# Mutating a minibinder against a BFD-like [2Fe-2S]-binding domain

The surface this binder covers combines helices, which carry charged, small polar and nonpolar side chains, with loops rich in glycine and cysteine. It belongs to a bacterial BFD-like [2Fe-2S]-binding domain-containing protein.

Target sequence: MSPDDELCLCFHVTMRKVQNFCRIEKPRRASQLSECGGAGTGCGWCRPFLQRIFENQQRSEAEELPSAEEYQASRTVYIRDKKSRKEGDS

Starting binder, 87 residues: SRIRARIYRTAFVIISHILYKARENGSPEIVREARRIFRLLRRNLNSARRMRRYLRRLLRLLHRLMREPGDDTGFDEWVSHMVRDVQ

Predicted structure:
């Protein structure tokens, strides 16, 4: 994943925006990353990755995320599986 | 000012989720109401008391949306500390 790739696909928040938010605003909790354009407030797919970025930025470590293509494909499965559980639980 | 900024940011996070859920559920009246409440909050940035009142109204709208069957997004858990810190 590169800086111009979207981390939050629901609200189109890029990796660069999240990393810059961490550097500038110095949040104390990963959930505060949602102040950055609403990241993580939609489908929920990106919340674990926001957590990982938050933790790595505090240690100034490089984060290795999937390619944008793999990330988007896995989100599609996540959303489909969530809908199947919702239908099965009704 | 620090508290007012936190209330504003919390409200922004809450309305972001409301807009997502309302589009998923096709609830245009709730979208309009949420946007109206958020505009009122933005017009009262000089009063933390009024901002909290509008935030509580947004939270009530959110919880109305989340009463629908099968609605388990984990969002309440995600923002729990943020919301608690400004009330």
């Amino acid at each position: 994943m590169s800086p111009d790739d979207e981390l939050c696909l629901c609200f189109h928040v890029t990796m660069r925006k999240v990393q810059n938010f961490c550097r500038i605003e110095k949040p104390r909790r990963a959930s505060q990353l949602s102040e950055c354009g609403g990241a993580g407030t939609g489908c929920g797919w990106c919340r674990p990755f926001l957590q990982r970025i938050f933790e790595n930025q505090q240690r100034s470590e490089a984060e290795e995320l999937p390619s944008a293509e793999e990330y988007q494909a896995s989100r599609t499965v996540y959303i489909r599986d969530k809908k199947s559980r919702k239908e099965g639980d009704s | 000012s620090r508290i007012r900024a936190r209330i504003y940011r919390t409200a922004f996070v809450i309305i972001s989720h409301i807009l997502y859920k309302a589009r998923e559920n096709g609830s245009p009246e709730i979208v309009r109401e949420a946007r109206r409440i958020f505009r009122l909050l933005r017009r009262n940035l000089n009063s933390a008391r009024r901002m909290r009142r509008y935030l509580r109204r947004l939270l009530r709208l959110l919880h109305r949306l989340m009463r629908e069957p099968g609605d388990d997004t984990g969002f309440d858990e995600w923002v729990s500390h943020m919301v608690r810190d400004v009330q």

All structures and changes in binding here come from computation, not measurement. Each variant is compared with the parent sequence, meaning the best design so far, and all mutations are in the binder.

## 1. W78Y

W78, in binder helix 4, lies against target A30, S31, R47 and L50, with a hydrogen bond to S34 and a backbone hydrogen bond to S31. What does W78Y do?

Result: It is expected to reduce affinity sharply. No reliable bound arrangement emerges, perhaps because tyrosine cannot match the broad indole ring and its hydrogen-bond geometry.

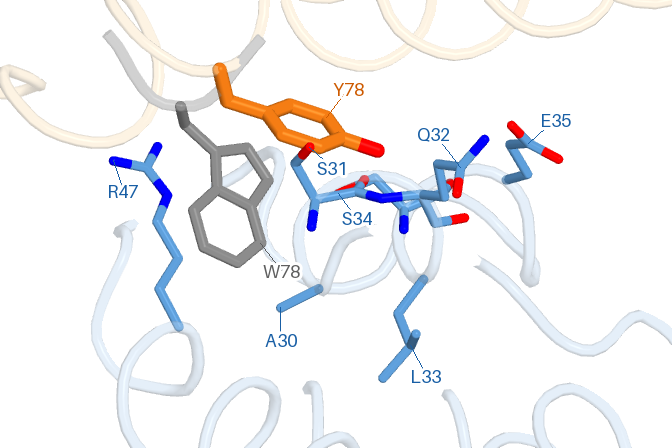
W78Y overlaid on the parent's pose, with the old side chain gray, the new one orange and target residues, including S31, S34 and R47, blue. Here and below, any dashes link polar atoms that lie close in one sampled model; the text follows the consensus of the predictions, so the two can differ.

## 2. V13K

In binder helix 1, V13 rests on target S34 and E35. How does V13K fare?

Result: The mutation is predicted to be strongly deleterious, and the binder's placement becomes uncertain. Despite the acidic E35 nearby, lysine is probably too long for this space.

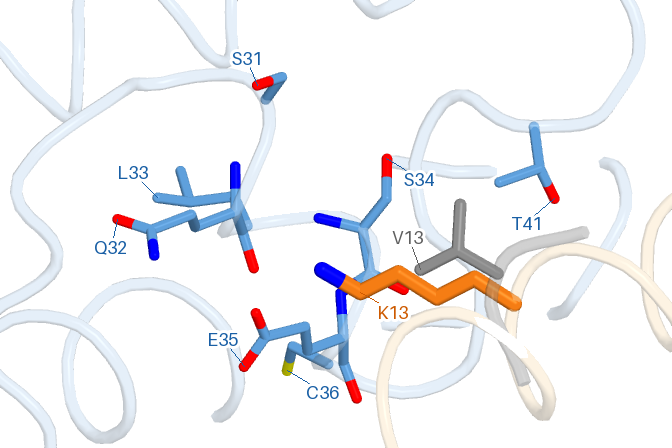
V13K overlaid on the parent's pose, near target S34, E35 and T41.

## 3. V13M

What if V13M puts a flexible, uncharged side chain where valine meets target S34 and E35?

Result: This is expected to hurt badly. The complex cannot be modelled with confidence, suggesting that size or shape matters even without a charge.

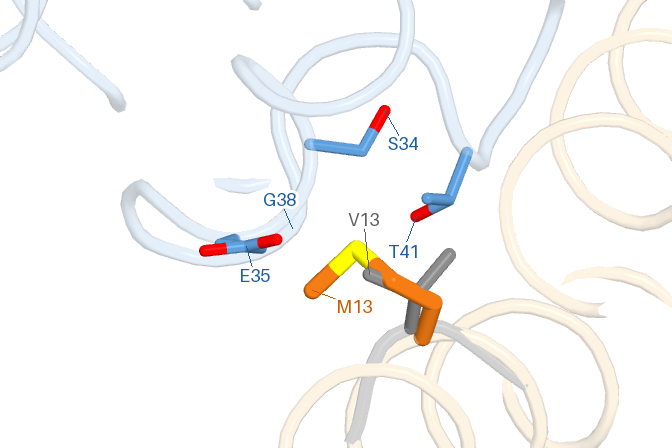
V13M on the parent's pose, beside target S34, E35, G38 and T41.

## 4. F12R

F12, in binder helix 1, touches G37 in a target loop. What follows from F12R?

Result: The change is predicted to be neutral and is not kept. Arginine finds no lasting partner on the target, so the ring's contact seems dispensable.

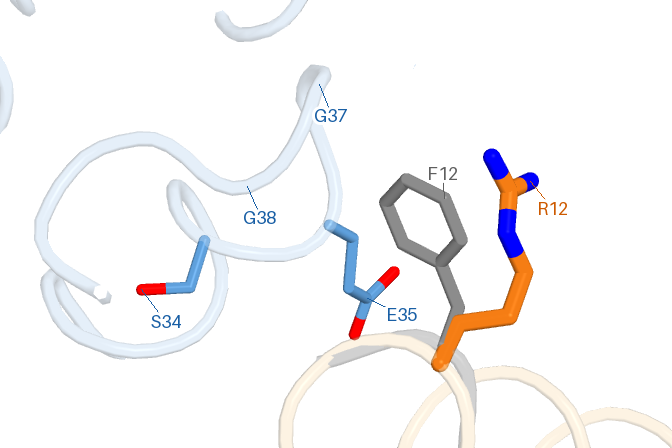
F12R with target S34, E35, G37 and G38.

## 5. V13L

V13L adds one carbon to the side chain facing target S34 and E35 and moves its branch outward. What is the effect?

Result: Leucine is expected to reduce affinity greatly, leaving no dependable pose. Nonpolar character alone apparently cannot replace valine's compact shape.

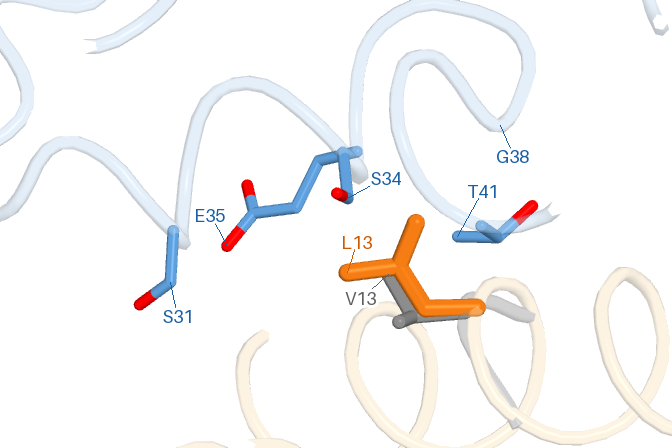
V13L on the parent's pose, near target S31, S34 and E35.

## 6. Y20M

Y20, in binder helix 1, covers target loop residues C10, G42 and C43. How does Y20M compare?

Result: It is predicted to be highly deleterious, with no clear binding mode. A flat, rigid ring may cover these small residues better than a flexible chain can.

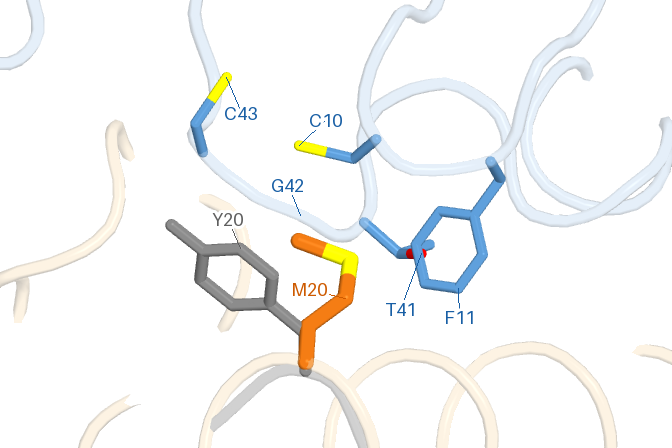
Y20M on the parent's pose, with target C10, G42 and C43.

## 7. A5R

A5, in binder helix 1, has no consistent contact with the target. Does A5R make a difference?

Result: It is expected to enhance affinity, and this variant becomes the parent sequence. R5 makes no lasting contact either, but binder R9 gains a salt bridge to target E25. The benefit may be indirect, through repositioning R9 or adding positive charge near an acidic patch.

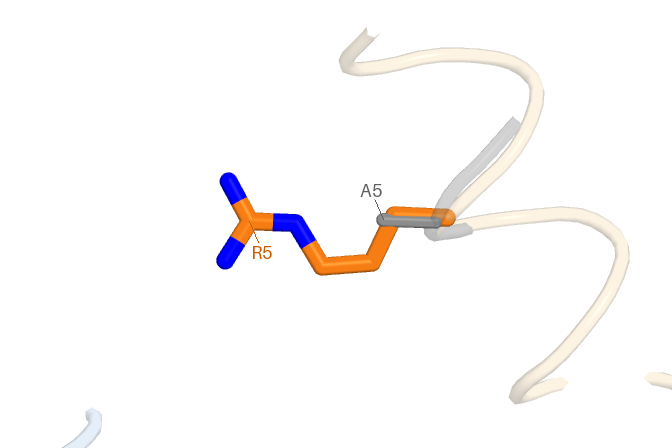
A5R, with no target residue near enough to draw.

## 8. H81G

H81, in binder helix 4, leans on target R29. What happens when H81G removes the side chain?

Result: The mutation is expected to help and is carried forward with A5R. Glycine only grazes R29, while binder M82 gains contact with target S31 and E35. Removing bulk may let the helix settle closer, apparently outweighing the loss of contact between binder S16 and target F11 and the approach of binder R84 to the like-charged R29.

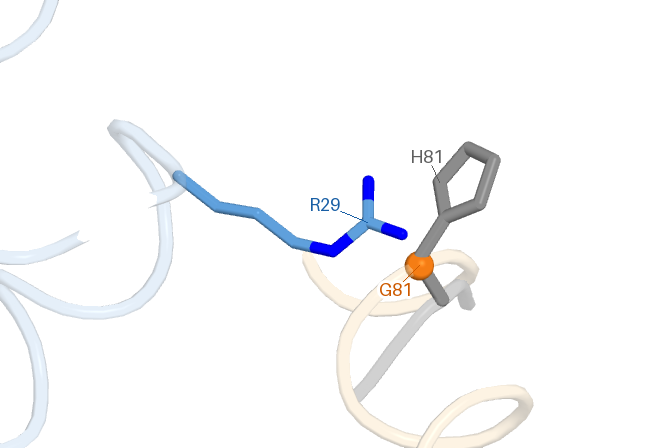
H81G beside target R29.

## 9. T73D

Binder loop residue T73 has a backbone hydrogen bond to target R47 in the starting design, but no steady contact in the parent sequence. What does T73D bring?

Result: Aspartate is predicted to be beneficial and joins the parent sequence. It makes that backbone bond and forms salt bridges with target R47 and K82, while binder D72 loses its bridge to K82. A negative charge here probably anchors the loop to this basic patch.

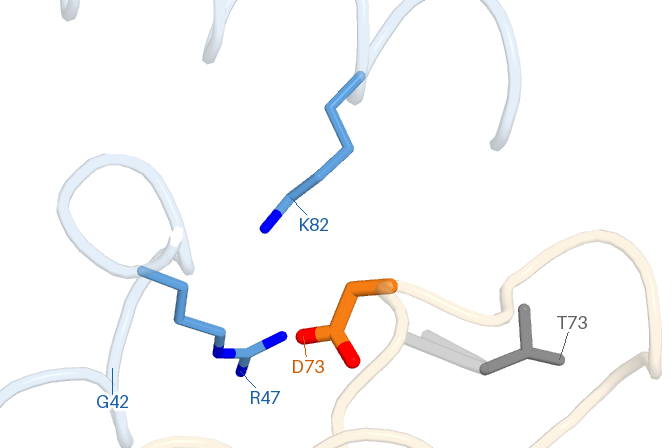
T73D with target G42, R47 and K82, the earlier binder overlaid on the new pose.

## 10. G81Y

Binder G81 only brushes target R29. How does a large ring, introduced by G81Y, perform?

Result: It is expected to hurt, so glycine stays. Tyrosine rests against R29, binder E24 gains a salt bridge to target K86, and binder R84 no longer sits close to R29. However, binder F12 loses contact with target E35, and binder M82 with target S31. As with histidine, bulk may keep the helix from seating closely.

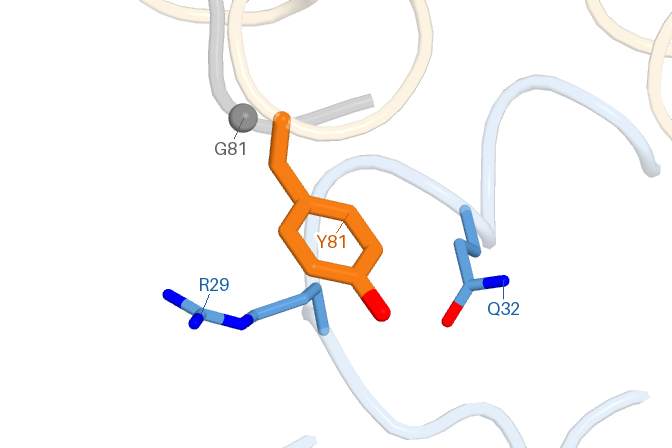
G81Y with target R29 and Q32.

## 11. F75A

F75, in binder helix 4, presses against target T41 and R47. What comes of F75A?

Result: Alanine is expected to reduce affinity steeply, and the binder cannot be placed reliably. A methyl group likely leaves a gap where the ring sits.

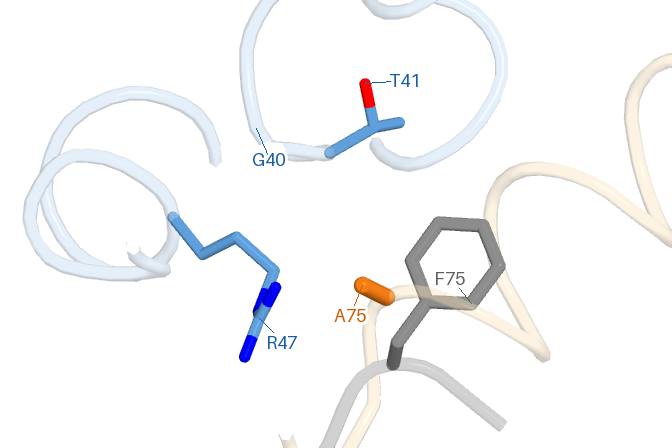
F75A near target G40, T41 and R47.

## 12. W78H

Binder W78 still contacts target A30, S31, R47 and L50 and hydrogen-bonds to S31 and S34. What about W78H, another ring with a nitrogen donor?

Result: Histidine is predicted to be severely deleterious and yields no convincing complex. Like tyrosine, it is probably too small to span this site.

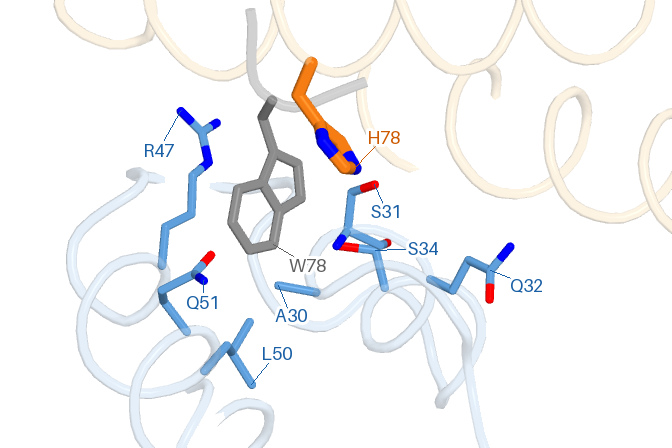
W78H on the parent's pose, among target A30, S31, S34, R47 and L50.

## 13. F12K

Binder F12 now touches target E35 as well as G37. Does F12K shift the balance?

Result: The variant is predicted to be neutral, and phenylalanine remains. Lysine, like arginine, forms no persistent target contact, suggesting that this position contributes little.

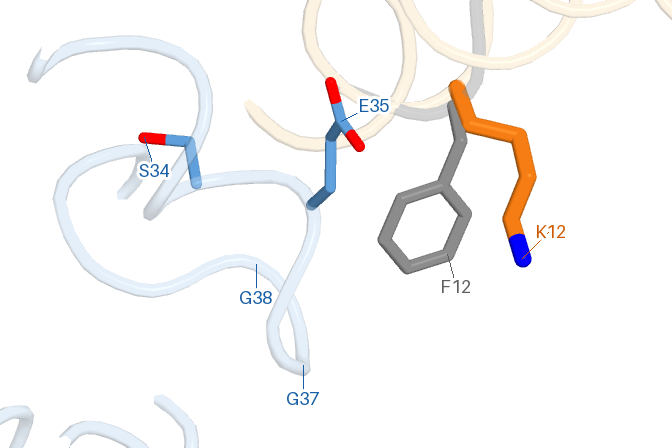
F12K near target E35 and G37.

## 14. D85Y

D85, in binder helix 4, forms a salt bridge with target R29. Where does D85Y lead?

Result: It is expected to hurt greatly, leaving the bound pose unresolved. The lost charge pairing is a likely cause, though added bulk may contribute.

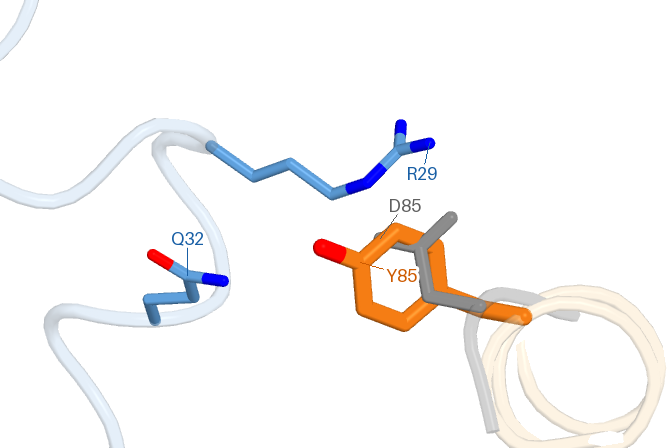
D85Y on the parent's pose, with target R29 and Q32.

## 15. D71E

Binder loop residue D71 makes only glancing contact with target K86. Does lengthening it through D71E matter?

Result: This mutation is predicted to be neutral and is not adopted. Glutamate holds no stable target contact, consistent with a peripheral position that accepts either acid.

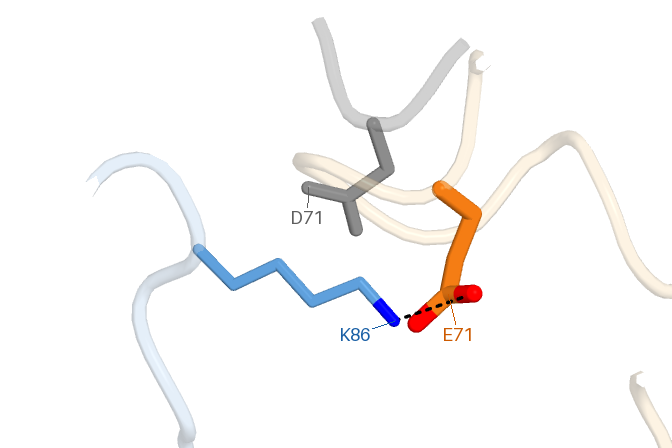
D71E beside target K86.

## 16. V13M

Binder V13 still sits against target S34 and E35. How does V13M behave alongside A5R, H81G and T73D?

Result: Methionine is again expected to reduce affinity sharply, so valine stays. This time a pose is obtained, with M13 touching target S31 and S34, but neither it nor binder M82 lies against target E35. The longer chain probably disturbs the neighbouring fit.

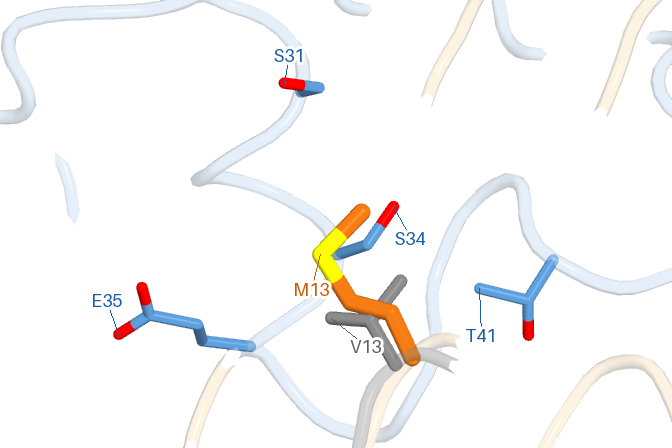
V13M with target S31, S34, E35 and T41.

## The resulting design and the target's preferences

The best design is variant 9, which carries A5R, H81G and T73D and is predicted to bind far better than the start.

Final binder: SRIRRRIYRTAFVIISHILYKARENGSPEIVREARRIFRLLRRNLNSARRMRRYLRRLLRLLHRLMREPGDDDGFDEWVSGMVRDVQ

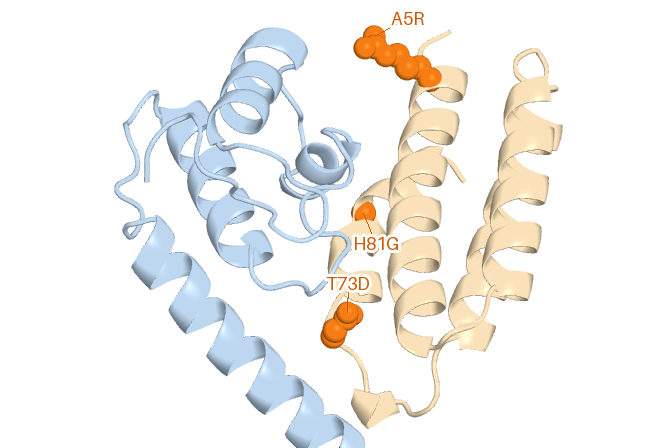
The whole final complex, with the target pale blue, the binder pale orange and side chains that differ from the start as orange spheres.

The predictions favor an interface carried by binder helices 1 and 4. Helix 1 needs compact V13 against target S34 and E35, and aromatic Y20 over target C10, G42 and C43. Helix 4 needs the ring of F75 against target T41 and R47, and the full indole of W78 among target A30, S31, R47 and L50.

Around this core, they favor complementary charges: binder D73 with target R47 and K82, binder D85 with target R29, and binder R9 with target E25 and E35. Arginine at binder position 5 and glycine at 81 appear to help indirectly, while positions 12 and 71 tolerate the substitutions tried.

The changes to avoid, by these predictions, are larger side chains at 13, bulky rings at 81, smaller replacements for the aromatics at 20, 75 and 78, and exchanging the acid at 85 for a neutral ring.